# Designing a minibinder against an AraC-family regulator

How does a small helical protein grip a surface that offers mostly short side chains, exposed backbone and a few acids? Alanine and cysteine give a partner little to wrap around, and polar groups must be repaid for the water they lose on binding. That is the problem posed by this site on an AraC-family transcriptional regulator from an unclassified Pseudomonas.

The target sequence, which may be one domain of the protein: MDTGNAQSDLPAIRLSAWQLCRAKQLIEAHLDEPLSIAWLARECSLSRCHFSCAFHGSTGVSPHQWLTRARLARARNLLLAGNSVAAVACACGFNDQAHFARVFSRWQGLAPSRWRSAQQLDG

The starting binder, 66 residues long: SMSLAEQLEEILKREGPVASQIGVSFMKKHQAGEATPKDFARLRRFLLKMKKHVKIPDELIEEVLK

Predicted starting complex, target first:
């Protein structure tokens, strides 16, 4: 049901199903390294501005927010698998452990090692 | 005496399975002659980030990536 509520004010711009699938695949394949939004847009045959607007129109979040969410999802899995916080930060594309810890804490509510401990209390 | 590649793998093993697998996966490609410049760049970037937190000698990094 289309409510007509266009809070994004960009209902006319969406990625095609192919472009959205491709963008998500490219993001997932590049979590461990710097990822240029401009490069991602060109892989979808779009300018950076057009891609960012269309990605938001399709997903509800910016490409950067999507990338951060994807990196943190991988980070949670890697923390639970017994990797050091340093290794997790590096494998998920963060510049260093301190930066990773700040981003992780902001999104998850706890520092990485404390978050891992809290998840394993039933253990 | 361990090779430089083996020394690096032992260092990464202490950091957990993801670091260990990154090293092993690269070495398999390298031995098969299938490692691309992108594979080398990815490993170099990973090791330089890890070096900020784990002692990895610079000569070890340079020798593995030759």
């Amino acid at each position: 049901m289309d409510t007509g509520n266009a809070q994004s004010d960009l209902p006319a711009i969406r990625l095609s199903a192919w472009q959205l699938c491709r963008a998500k695949q490219l993001i997932e394949a590049h979590l461990d390294e710097p990822l240029s939004i401009a490069w991602l847009a060109r892989e979808c045959s779009l300018s950076r501005c057009h891609f960012s607007c269309a990605f938001h129109g399709s997903t509800g979040v910016s490409p950067h927010q999507w990338l951060t969410r994807a990196r943190l999802a991988r980070a949670r899995n890697l923390l639970l698998a017994g990797n050091s916080v340093a290794a997790v930060a590096c494998a998920c594309g963060f510049n260093d452990q301190a930066h990773f810890a700040r981003v992780f804490s902001r999104w998850q509510g706890l520092a990485p090692s404390r978050w891992r401990s809290a998840q394993q209390l039933d253990g | 005496s361990m090779s430089l590649a083996e020394q690096l793998e032992e260092i990464l093993k202490r950091e957990g399975p993801v670091a260990s697998q990154i090293g092993v996966s690269f070495m398999k490609k390298h031995q098969a002659g299938e490692a691309t410049p992108k594979d080398f760049a990815r490993l170099r970037r990973f090791l330089l980030k890890m070096k900020k937190h784990v002692k990895i000698p610079d000569e070890l990094i340079e020798e593995v990536l030759k």

All structures and binding changes here are computed predictions, and none is confirmed by measurement.

At the start, binder residues E15, P17 and V18, around the turn between helices 1 and 2, meet the target's N83 and S84, with V18 also reaching L78 and A91. Binder helix 3 runs from the target's acidic D32 and E33, across A86, A87 and C90, to the stretch from N95 to Q97. Each mutant is compared with the working design, the best one so far. Substitutions are always in the binder.

## Helix 3 and the binder's outer positions

Q: L48, in binder helix 3, makes no steady contact with the target. Would you expect L to E at position 48 to loosen the modelled hold?

A: No, it is predicted to tighten it. E48 has no steady target contact either, so the contacts do not explain the gain. Glutamate may suit a helix rich in lysine and arginine. E48 enters the working design.

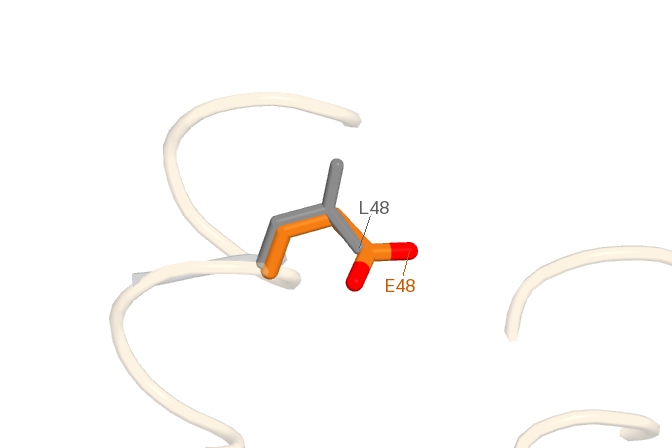
L to E at position 48, with the old side chain gray and the new one orange; target residues, blue in these close-ups, are too distant to be drawn here. Dashes in these pictures mark polar contacts in a single prediction; the discussion ignores those that don't recur across predictions.

Q: In helix 3, M50 rests against the target's A87 and C90, and K52 hydrogen-bonds to the backbone of target N95. Does M to Q at position 50, with K to I at position 52, leave the predicted affinity intact?

A: No, it drops sharply, and the modelled binder finds no reliable placement. Glutamine brings a polar amide to a nonpolar patch, and isoleucine has no side-chain hydrogen-bond donor. Either could be responsible, and the pair is not kept.

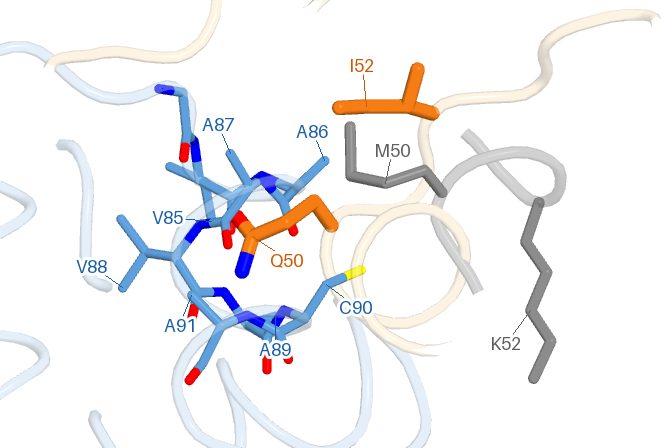
M to Q at position 50 and K to I at position 52, laid onto the earlier pose beside target residues S84 through A91.

Q: H53 of helix 3 lies against the target's A86 and Q97 and hydrogen-bonds to the Q97 backbone. True or false: H to N at position 53 strengthens predicted binding.

A: False; predicted binding gets weaker. N53 still touches Q97 but loses the hydrogen bond and the A86 contact. The smaller amide probably cannot fill space and place a donor as the imidazole ring does. H53 stays.

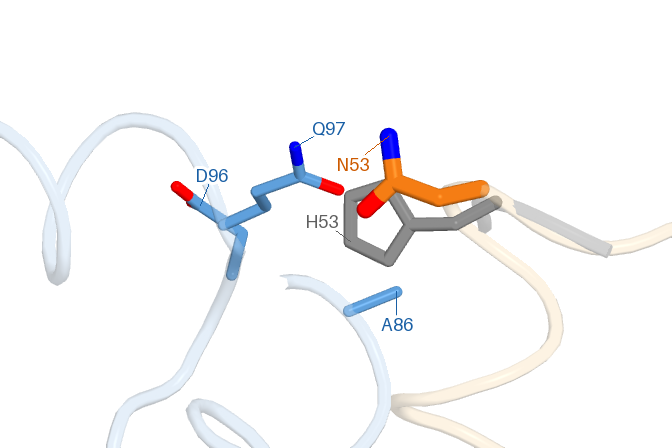
H to N at position 53, with target residues A86, D96 and Q97.

Q: Neither L4 in helix 1 nor L43 in helix 3 steadily touches the target. Is L to K at position 4, with L to A at position 43, deleterious in the model?

A: No; the pair is predicted to be advantageous. The new residues also stay clear of the target, so any effect is presumably indirect, and neither can be credited alone. Both join the working design.

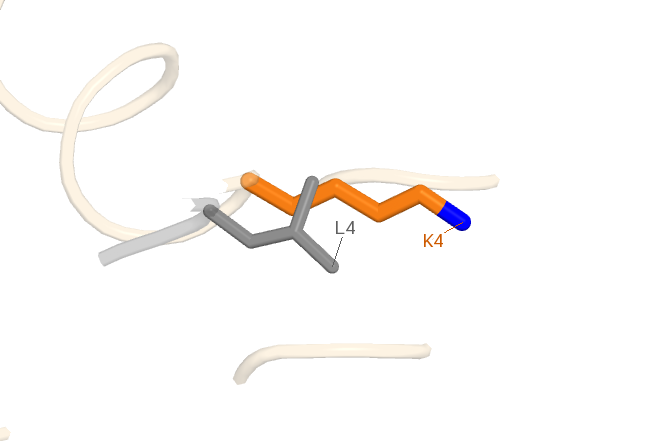
L to K at position 4, with no target residue near enough to draw.

Q: K49 of helix 3 leans on the target's C90 and hydrogen-bonds to the backbone of target F94. Does K to E at position 49 bring about stronger predicted binding than the working design has?

A: No, computed binding weakens. E49 touches C90 and D96 and bonds to the Q97 backbone in place of F94. Other contacts shift too. Binder V18 gains A87, I22 gains A91 and K38 forms a salt bridge with E33, while R45 loses its bridge to E33 and M50 leaves A87 and C90. An acid beside the target's D96, unable to donate a hydrogen bond as lysine does, may push the binder into a poorer position. K49 stays.

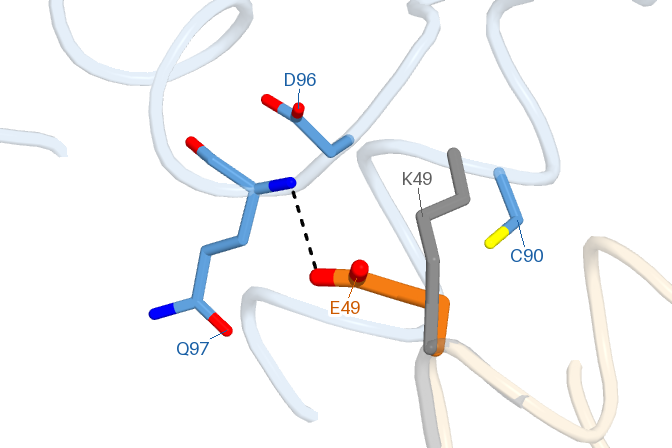
K to E at position 49, with the old binder laid onto the new pose near target C90, D96 and Q97.

## Around the target's E33 and S84

Q: K38, early in helix 3, only grazes the target's H30 and E33. Would you expect S in place of K at position 38 to loosen the modelled hold?

A: No, the predicted hold is about the same. S38 has no steady target contact, which suggests that the lysine contributes little. The working design keeps K38.

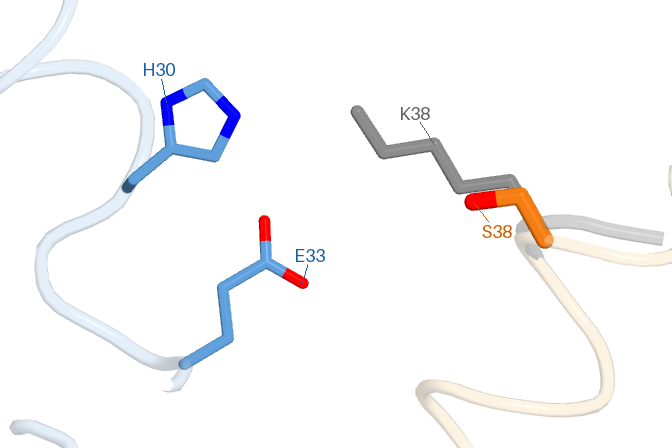
K to S at position 38, with target residues H30 and E33.

Q: E15 of helix 1 hydrogen-bonds to the target's S84, including a bond between the two backbones, and M50 covers A87 and C90. Does E to W at position 15, with M to V at position 50, leave the computed affinity intact?

A: No, it falls steeply, and no dependable bound arrangement emerges. Tryptophan may disrupt the close polar pairing with S84, while valine is short and less comfortable in a helix than methionine. The two effects cannot be separated, and neither substitution is kept.

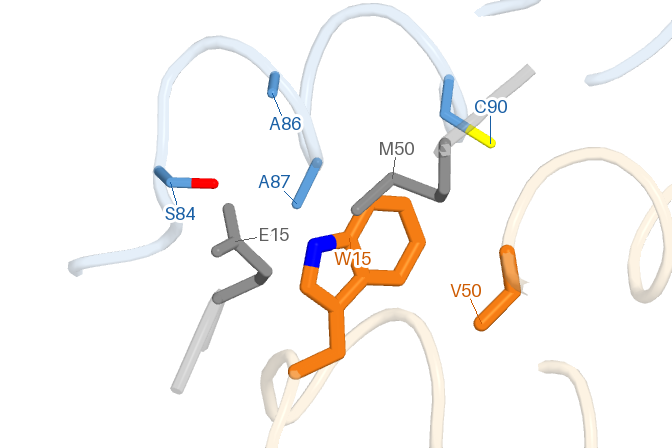
E to W at position 15 and M to V at position 50, with target S84, A86, A87 and C90.

Q: Binder K38 still makes only glancing contact with the target's H30 and E33. True or false: K to R at position 38 strengthens predicted binding.

A: True, predicted binding improves. R38 forms a salt bridge with E33, lies against H30, and hydrogen-bonds to both H30 and the A29 backbone. Binder F46 also gains contact with target A91. The charge is unchanged, so the likely advantage is arginine's longer reach and its flat guanidinium group, which can serve several acceptors at once. R38 enters the working design.

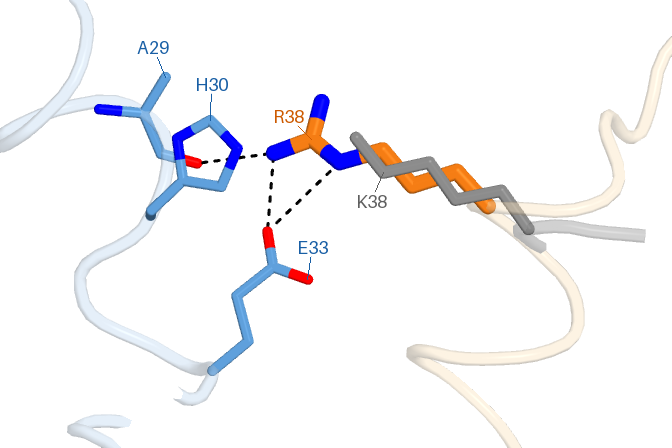
K to R at position 38, with target residues A29, H30 and E33.

Q: R45 of helix 3 lies along the target's E33 and P34 and forms a salt bridge with E33. Is R to M at position 45 deleterious in the model?

A: No, it is predicted to be about neutral. M45 gives up the salt bridge but still lies along both residues. A long side chain seems to matter more here than charge, perhaps because R38 already pairs with E33. The working design keeps R45.

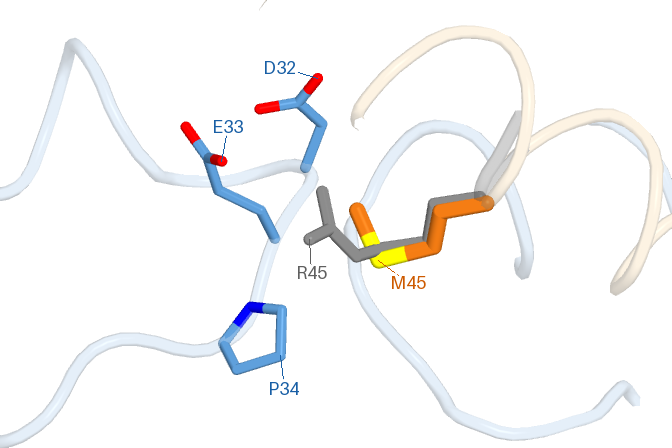
R to M at position 45, with target residues D32, E33 and P34.

Q: Start again from R45, with its salt bridge to target E33 and its contact with P34. Does R to V at position 45 bring about stronger predicted binding?

A: No, computed binding weakens. V45 just brushes P34. Since methionine manages without a charge, the likely cost is lost reach, perhaps compounded by valine's poor fit in a helix. R45 stays.

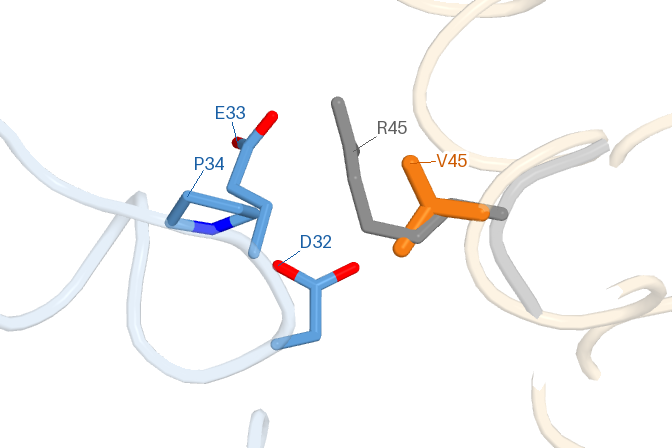
R to V at position 45, with target residues D32, E33 and P34.

Q: Binder R38 bonds to the target's A29 backbone, H30 and E33. Would you expect R to L at position 38 to loosen the modelled hold?

A: Yes, it is predicted to loosen. L38 makes no steady target contact. Binder R45 lies less closely against E33, F46 loses A91, and K49 switches its backbone partner from F94 to C90. Leucine has neither the length nor the donors that this polar corner appears to reward, so R38 stays.

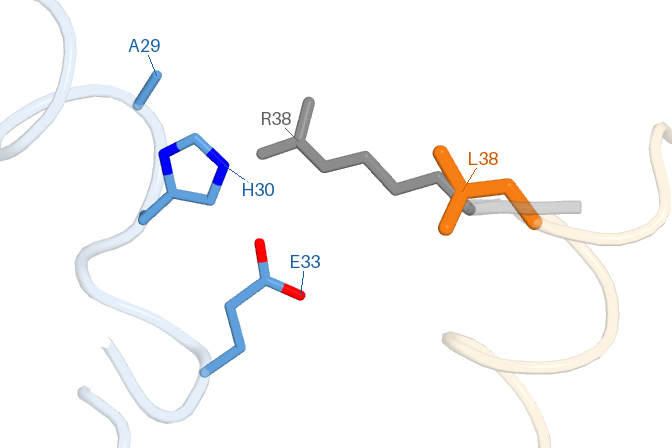
R to L at position 38, with target residues A29, H30 and E33.

## Around the target's C90 and N83

Q: F46 of helix 3 sits on the target's C90 and A91, beside M50 on A87 and C90. Does F to L at position 46, with M to F at position 50, leave the predicted affinity intact?

A: No, it drops a long way. L46 keeps only C90, F50 touches the same residues as methionine, and binder K52 loses its bond to the N95 backbone. Moving the ring one turn along the helix may leave a gap over A91 and prop up the helix's far end, though neither substitution is tested alone. Both are discarded.

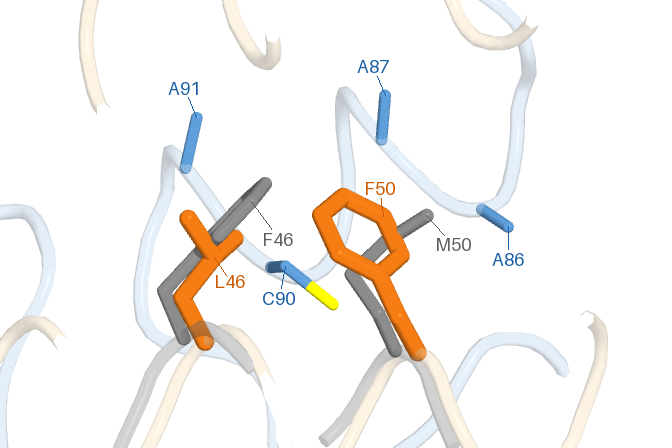
F to L at position 46 and M to F at position 50, with target A86, A87, C90 and A91.

Q: P17, at the start of helix 2, nestles against the target's N83. True or false: P to F at position 17 strengthens predicted binding.

A: False; predicted binding gets much weaker, with no convincing placement on the target. Proline is compact and restrains the backbone where a helix begins. Phenylalanine may both relax that turn and crowd the target's loop. P17 stays.

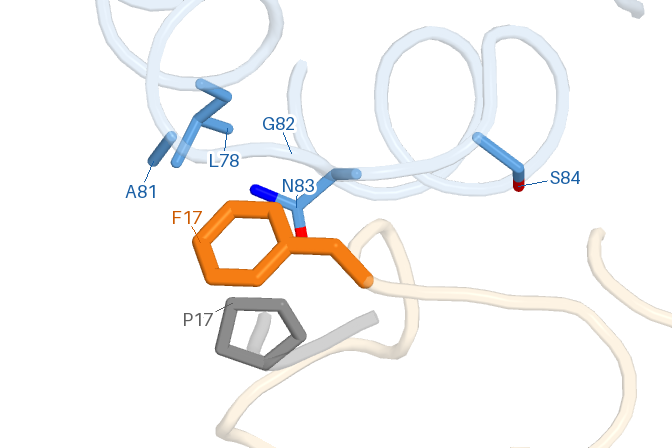
P to F at position 17, laid onto the earlier pose beside target L78 and A81 through S84.

Q: G16, in the binder's loop, skims the target's G82 and N83. H53 touches target A86, D96 and Q97 and bonds to the Q97 backbone. Is G to Y at position 16, with H to N at position 53, deleterious in the model?

A: Yes, it is predicted to be severely so, and the binder's position becomes uncertain. N53 alone carries a smaller penalty in an earlier design, which suggests that tyrosine adds harm, perhaps by crowding a turn suited to glycine. The pair is not kept.

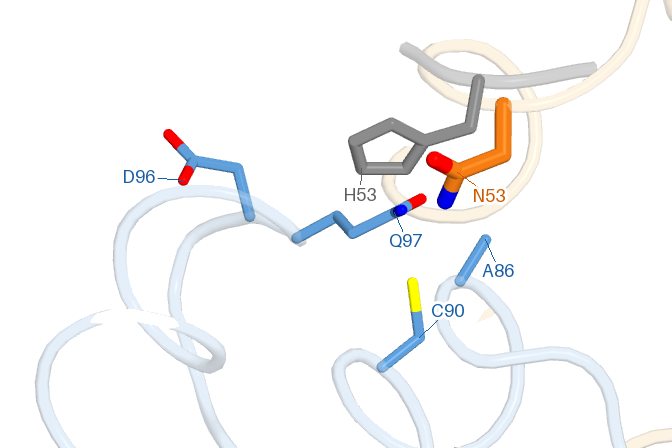
H to N at position 53, laid onto the earlier pose beside target A86, C90, D96 and Q97.

## Binder side chains along helices 2 and 3

Q: R38 engages the target's A29, H30 and E33, while its helix 3 neighbour F40 has no steady target contact. Does R to S at position 38, with F to Y at position 40, bring about stronger predicted binding?

A: No, computed binding weakens greatly. Neither new residue steadily touches the target. As with L38, binder F46 loses A91 and K49 trades the F94 backbone for that of C90. Losing arginine probably explains part of the drop. The added hydroxyl at position 40 might also disturb the binder's fold, but its share is unknown. Neither is kept.

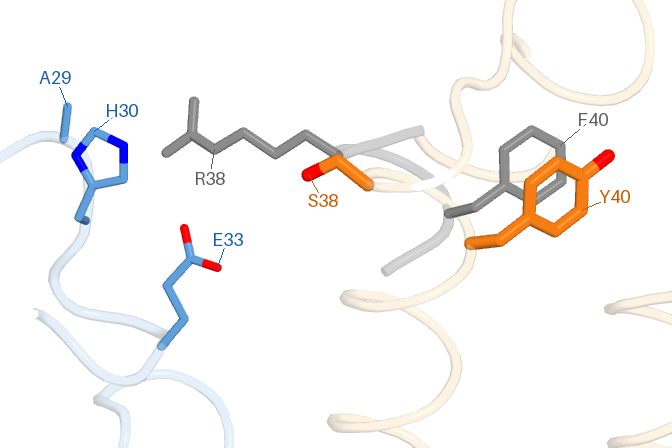
R to S at position 38 and F to Y at position 40, with target A29, H30 and E33.

Q: A19 of helix 2 lightly touches the target's N83 and A87. Would you expect A to M at position 19 to loosen the modelled hold?

A: Yes, it is predicted to loosen greatly. M19 settles against A87, but binder M50 loses that residue, E15 fits less closely against S84, and F46 trades A91 for D32. The larger side chain seems to act as a wedge that displaces its neighbours. A19 stays.

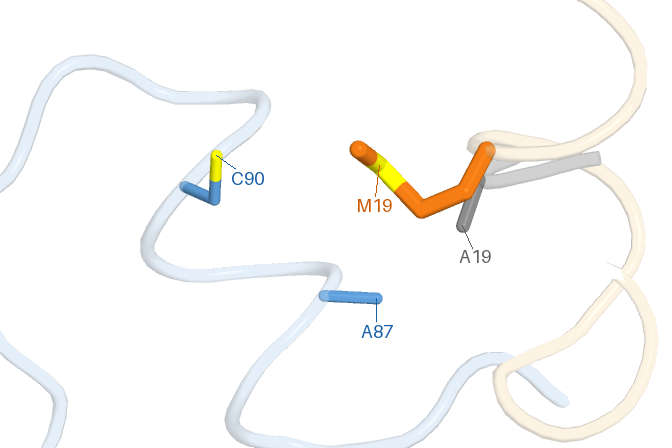
A to M at position 19, with target residues A87 and C90.

Q: Binder K49 rests on the target's C90 and bonds to the F94 backbone. Does K to W at position 49 leave the predicted affinity intact?

A: No, it falls sharply. W49 spreads over A89, C90 and F94 through Q97 and bonds to the A86 backbone. Binder R45 leaves E33 for the backbones of D32, C90 and G93, and F46 loses A91. Like glutamate, tryptophan gives up the F94 bond and rearranges other contacts, so a broader footprint may come at the expense of overall fit. K49 stays.

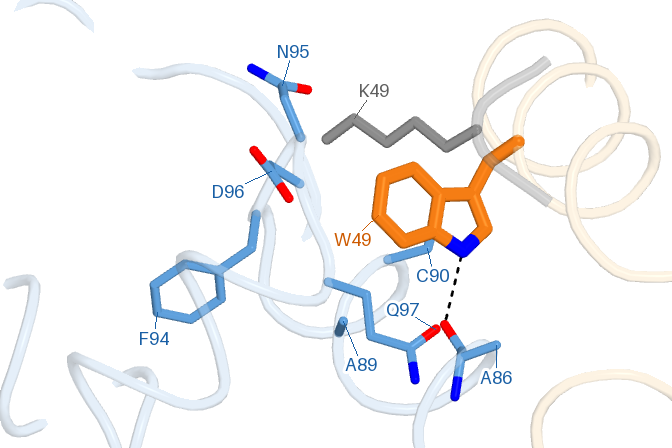
K to W at position 49, with target A86, A89, C90 and F94 through Q97.

Q: Binder M50 covers the target's A87 and C90. True or false: M to L at position 50 strengthens predicted binding.

A: False; predicted binding is essentially unchanged. L50 keeps C90 and trades A87 for A86, while binder H53 loses touch with D96. A similarly sized, helix-friendly nonpolar residue apparently serves about as well. The working design keeps M50.

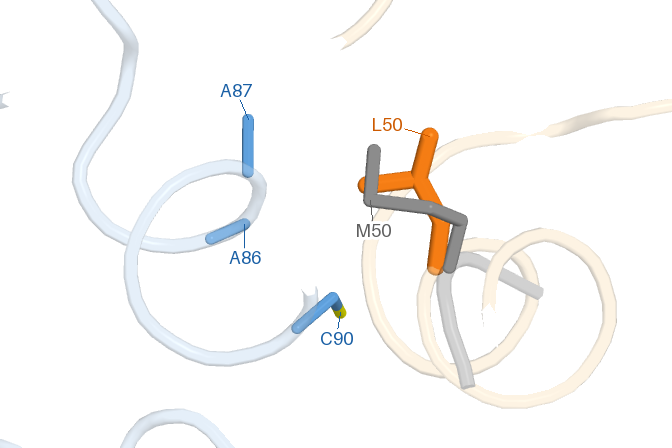
M to L at position 50, with target residues A86, A87 and C90.

## What this target wants from a binder

The best design overall carries K4, R38, A43 and E48. Its interface is modelled with confidence, and it is predicted to bind far better than the start.

Its sequence: SMSKAEQLEEILKREGPVASQIGVSFMKKHQAGEATPRDFARARRFLEKMKKHVKIPDELIEEVLK

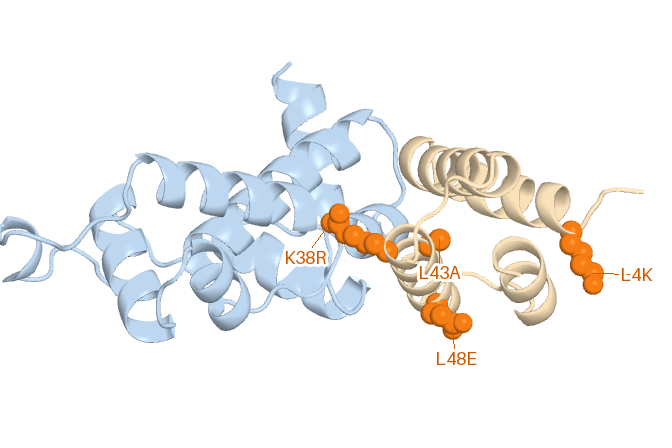
The final complex, with the target pale blue, the binder pale orange and the side chains that differ from the start as orange spheres.

The predictions favor a nonpolar centre with polar anchors at its edges. Binder V18, F46 and M50 cover the target's A87, C90 and A91, and leucine is an acceptable alternative at position 50. Near the target's A29, H30 and E33, position 38 does best with arginine, while position 45 wants a long side chain, charged or not. At the other end of helix 3, K49 and H53 bond to the backbones of target F94 and Q97 and outperform the replacements tried. Binder E15, R42 and K52 add bonds to target S84, D32 and N95, though none of these, nor V18, is tested alone.

The predictions also favor keeping the binder's G16, P17 and A19 compact where they approach the target's N83, with the evidence for G16 less direct. They argue against an acid or a bulky ring at position 49, against the shorter residues tried at positions 45 and 53, and against any new contact that displaces its neighbours. Away from the interface, they favor E48 and the K4 and A43 pair over the original leucines, for reasons the contacts do not reveal.